Side-chain edits to a minibinder against a plant cytochrome b5 domain protein

The binder covers a surface where aromatic side chains from the target's helices and a loop lie among charged residues. The target is a cytochrome b5 heme-binding domain-containing protein from seed plants, and its partner is a helical minibinder of 94 residues. Nothing here has been assayed: all structures and effects on binding are a model's predictions.

Target sequence: MSGEDEEDETYAEETEEDETKKDEQAEQPAEEPLPDKEMTLEELKEFDGSDPSKPIYLAIKGRVYDVTVGKDFYEPGGPYHLFAGKDCSRALAKVSKIESDIVGNLDGLDERALGVLGEWEKRYKARYPLVARLV

Starting binder: QRKKEEEERKRIRKELEKIFELIEKNPEEGEKALEKLADENGSSRSLALILSKAMQEPRVSLKKLEKILKKHGFPDGFYLDAVQDREEKRKAAQ

At the start, binder helix 3 lies against target D72, F73, P79 and Y80. Helix 5 and the loop before it reach F73, Y80, K97, W120 and R123, while helix 1 approaches K71 and D72. Each design makes one edit to the incumbent, the best design so far, and is compared with it.

The first edit, L49->M, puts a flexible methionine in helix 3, where leucine rests against target D72. This design is predicted to bind more weakly. The model cannot place it reliably on the target, so the new contacts are unknown, though leucine's compact, branched shape may fit the site better.

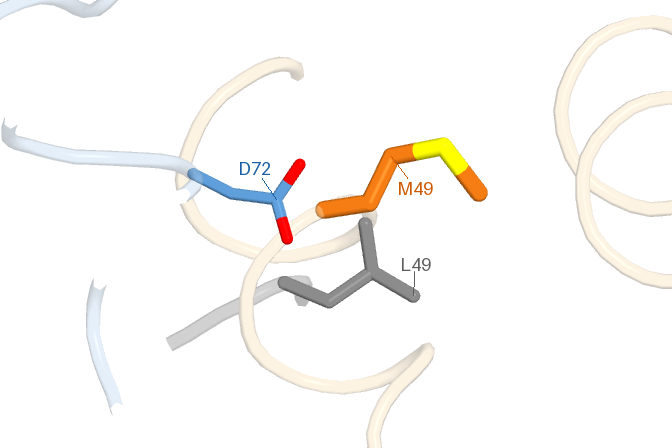
L49->M beside target D72, with the old side chain in gray, the new one in orange and the target in blue. These views use one predicted model apiece and draw its polar contacts as dashes; the text goes by what most predictions agree on, which may be fewer bonds.

In helix 5, F78->E exchanges a ring that touches target Y80 and W120 for an acid. By the model, the result is less likely to bind. Its pose is uncertain, but a charged carboxylate is plausibly a poor substitute for phenylalanine among aromatic neighbours.

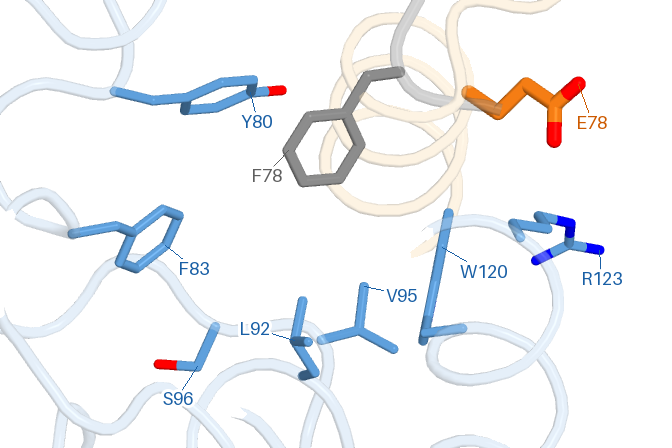
F78->E with target residues including Y80, F83, W120 and R123.

L49->F places an aromatic ring where the binder's leucine meets target D72. The edit is expected to reduce affinity, and no dependable pose emerges. Since methionine and phenylalanine are both nonpolar, hydrophobicity alone seems insufficient here.

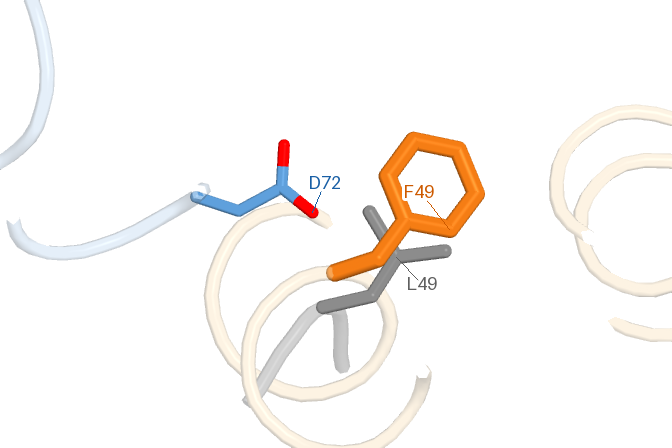
L49->F next to target D72.

With F78->N, a small neutral amide replaces the ring lying against target Y80 and W120. Weaker binding is predicted, with the binder's placement unresolved. Asparagine carries no charge, which suggests that losing the ring is costly in itself.

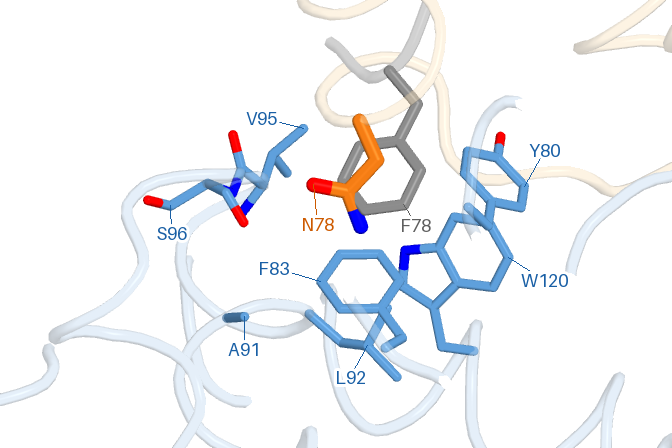
F78->N laid onto the incumbent's pose, near target Y80, F83, L92 and W120.

F78->D substitutes a short acid at that same contact with target Y80 and W120. The model rates this design less likely to bind and offers no trustworthy arrangement for it. All three polar replacements give up a broad nonpolar face, the simplest explanation for their shared outcome.

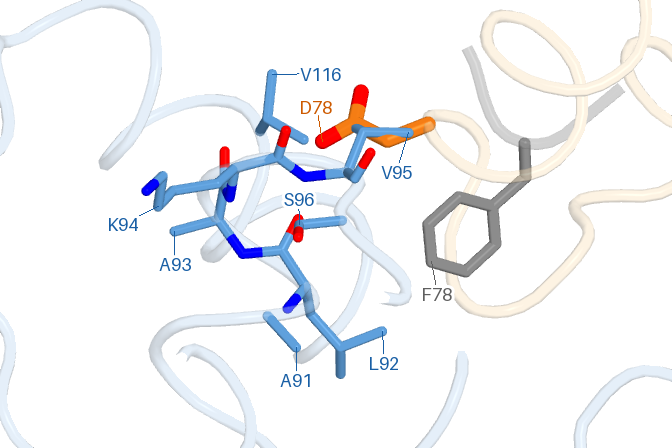
F78->D overlaid on the incumbent's pose, with target L92, V95, S96 and V116.

Back in helix 3, A48->K extends a methyl group that touches target F73 into a long, positive side chain. Affinity is expected to fall. Without a reliable pose the reason is tentative, but lysine may sit poorly between that ring and the nearby positive charge of target R127.

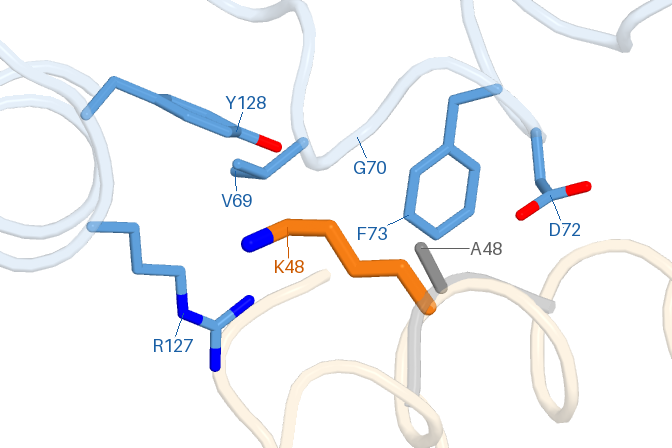
A48->K superimposed on the incumbent's pose, near target G70, D72, F73 and R127.

Binder L51 also leans on target F73, and L51->E makes it acidic. The design is predicted to bind more weakly. Its contacts cannot be assigned with confidence; a likely cost is that glutamate must shed water to approach the ring, whereas leucine is readily buried.

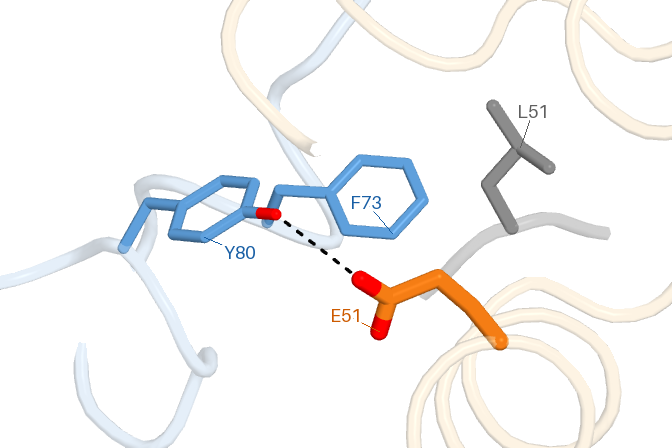
L51->E with target F73 and Y80.

S52->N enlarges a helix 3 serine that hydrogen-bonds to the backbone of target D72 and nestles among D72, F73 and P79. Binding becomes less likely, by the model, which settles on no clear pose. Asparagine can also donate a hydrogen bond, but its extra length may not suit so close an approach.

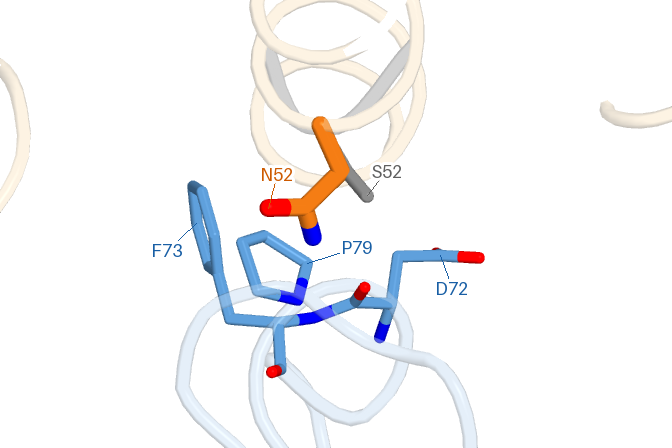
S52->N laid onto the incumbent's pose, among target D72, F73 and P79.

A48->Y brings a large ring to the position where alanine touches target F73. Predicted binding is about the same, so alanine stays. The pose is too uncertain to explain this tolerance, but the result cautions against assuming that only a small residue can occupy the position.

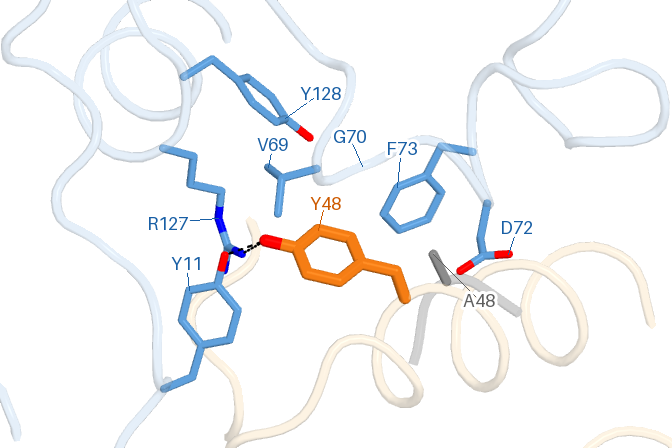
A48->Y with target residues including V69, F73, R127 and Y128.

In helix 1, R9->Q neutralizes an arginine that forms a salt bridge with target D72 while lying near the like charge of K71. This edit is expected to reduce affinity, leaving the starting design as the incumbent. No firm pose is available, but losing the salt bridge may cost more than relieving the repulsion saves.

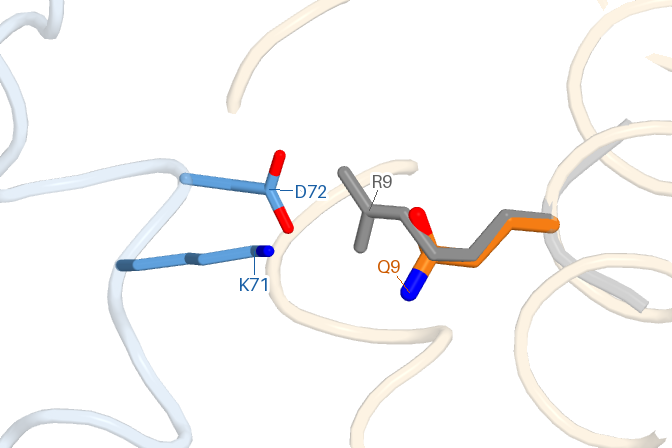
R9->Q overlaid on the incumbent's pose, beside target K71 and D72.

D81->M replaces a helix 5 aspartate that touches target K97 with a longer, nonpolar side chain. The design is predicted to bind far more tightly and becomes the incumbent. Methionine keeps the K97 contact and reaches target Y80, F83, L92, V95 and W120, while binder Q56 gains a hydrogen bond to the backbone of target G77. The gain probably comes from filling a hydrophobic pocket that aspartate is too short and too polar to use. A neighbouring lysine does not necessarily mean that a site calls for an acid.

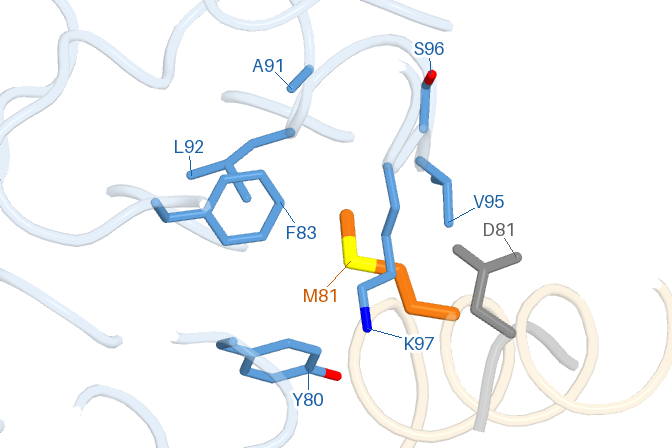
D81->M with target Y80, F83, L92, V95 and K97.

With M81 carried forward, A48->M lengthens the alanine that meets target F73. The model finds this design less likely to bind. Methionine touches both D72 and F73, but binder M55 loses its contact with target P79. Given that tyrosine is tolerated in the starting design, the cause may be a particular disturbance of neighbouring packing more than size alone.

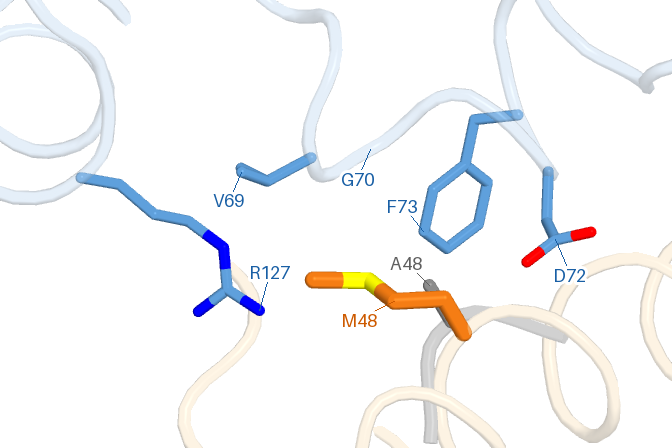
A48->M near target V69, G70, D72, F73 and R127.

D76->R reverses the charge of a helix 5 residue that has no lasting contact with the target. The edit is expected to enhance affinity greatly, and R76 joins M81 in the incumbent. Arginine lies against target E119 and forms a salt bridge with it, and the backbone of binder L49 gains a hydrogen bond to target D72. Pairing with E119 apparently outweighs the like charge of target R112 nearby, and removing an acid from the vicinity of E119 may also help.

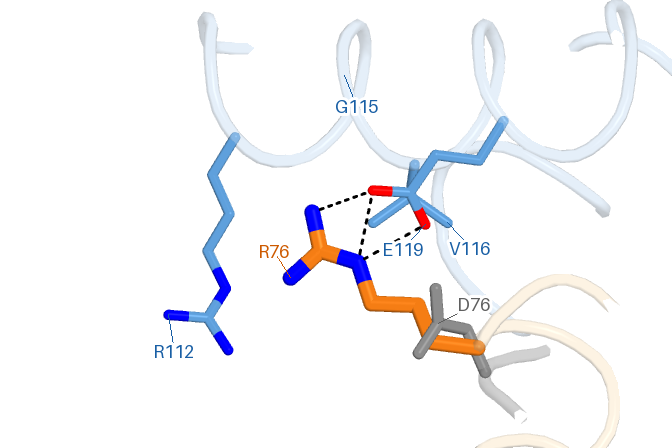
D76->R with target R112, V116 and E119.

In the incumbent, Q56 of helix 3 rests on target P79, and Q56->L makes it nonpolar. The prediction is for weaker binding. Leucine still touches P79 but gains no further partner. Its side chain cannot make the hydrogen bond to target G77 seen in some models with glutamine, which may account for the difference.

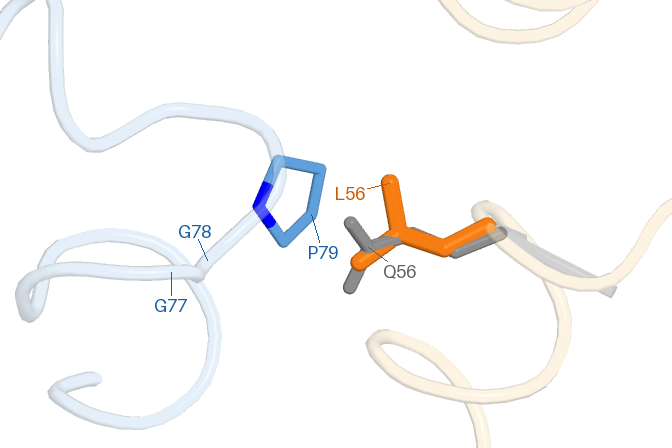
Q56->L beside target G77, G78 and P79.

The binder's own G77, in helix 5, only grazes target Y80 and W120; G77->L gives it a bulky side chain. By the model, this design is far less likely to bind. Leucine contacts W120, but the binder shifts. Binder A48 and Q56 pick up contacts with target D72 and G78, respectively, while L51 leaves target F73 and the backbone hydrogen bonds from binder L49 to target D72 and binder G73 to target R123 disappear. Glycine probably allows a close approach that leucine obstructs.

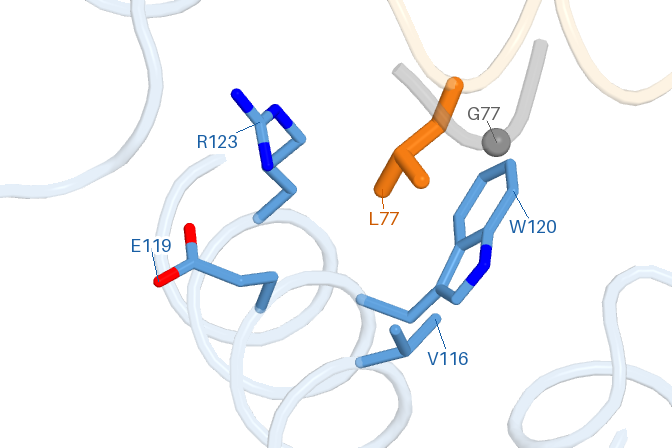
Binder G77->L with target V116, E119, W120 and R123.

S44->E puts a longer, acidic side chain in helix 3, where serine makes no consistent target contact. This design is predicted to bind more tightly and takes over as the incumbent, retaining R76 and M81. Glutamate forms salt bridges with target R123 and R127, hydrogen-bonds to Y128, and lies against V69, R127 and Y128. Elsewhere, binder R45 meets target V69, binder A48 meets target G70, and the backbone of binder H72 hydrogen-bonds to target R123. Reaching this basic patch seems to outweigh the loss of the L49 hydrogen bond to target D72 and of the M81 contact with target L92.

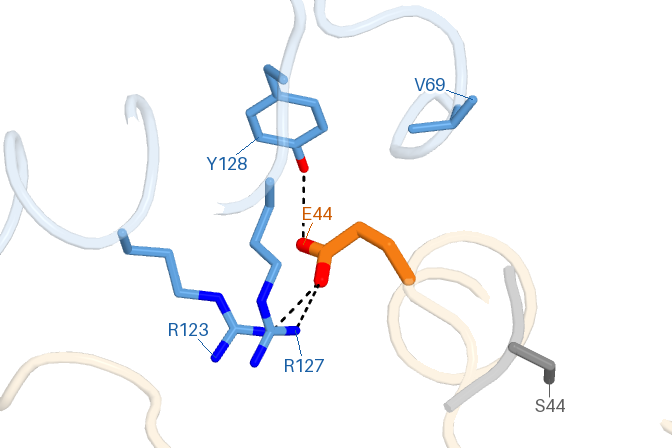
S44->E with target V69, R123, R127 and Y128, the old binder laid onto the new pose.

In helix 4, E66->R reverses the charge of a glutamate that touches target Y11. Predicted affinity is essentially unchanged, and the incumbent keeps E66. Arginine forms a salt bridge with target E14 in place of the Y11 contact, perhaps an exchange of similar value.

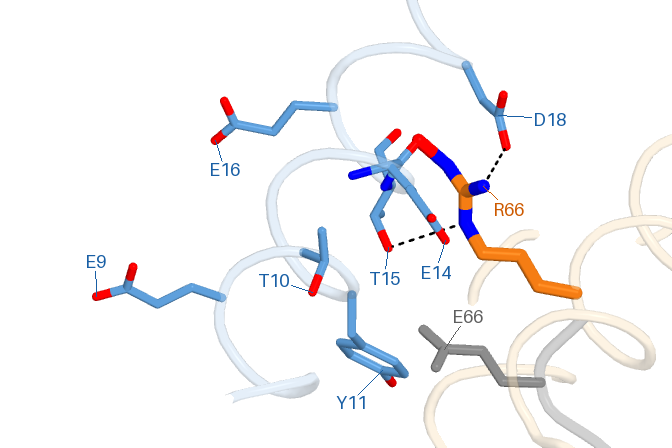
E66->R near target E9, Y11, E14 and T15.

F74->Y adds a hydroxyl to a binder loop residue that sits against target F73 and R123. The design is about as likely to bind as the incumbent, by the model, so the edit is not kept. Tyrosine preserves both contacts and adds a hydrogen bond to R123 and, through its backbone, another to target Y11. These bonds may do little more than replace ones made with water.

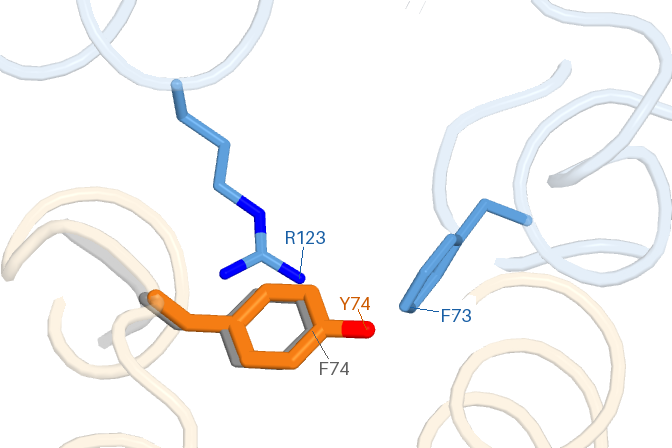
F74->Y beside target F73 and R123.

The best design overall combines D81->M, D76->R and S44->E. It is predicted to bind far more tightly than the start, and its interface is modelled with confidence.

Final binder: QRKKEEEERKRIRKELEKIFELIEKNPEEGEKALEKLADENGSERSLALILSKAMQEPRVSLKKLEKILKKHGFPRGFYLMAVQDREEKRKAAQ

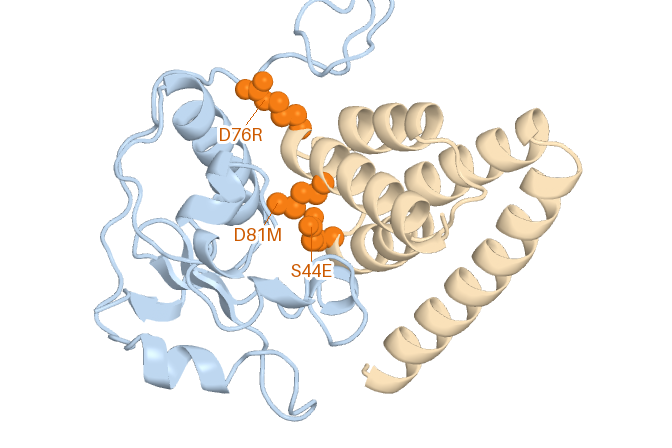
The final complex, with the target in pale blue, the binder in pale orange and the edited side chains E44, R76 and M81 as orange spheres.

Against this target, the predictions favor a nonpolar centre. Binder L51, M55 and F74 cover target F73, F78 meets Y80 and W120, and a methionine at 81 extends toward F83 and V95. Around that centre they favor complementary charges: an acid at binder position 44 for target R123 and R127, arginine at 76 for E119, and arginine at 9 for D72. Among the residues compared, they also prefer leucine at binder position 49, serine at 52 and glutamine at 56, the latter two hydrogen-bonding to the target's backbone.

The predictions argue most strongly against a bulky replacement for binder G77. They also disfavor polar residues at 78, acids at 51, 76 and 81, and lysine or methionine at 48, where alanine suffices. Extra polar contacts from 66 or 74 bring no clear predicted gain, so a new contact is best judged together with whatever it displaces.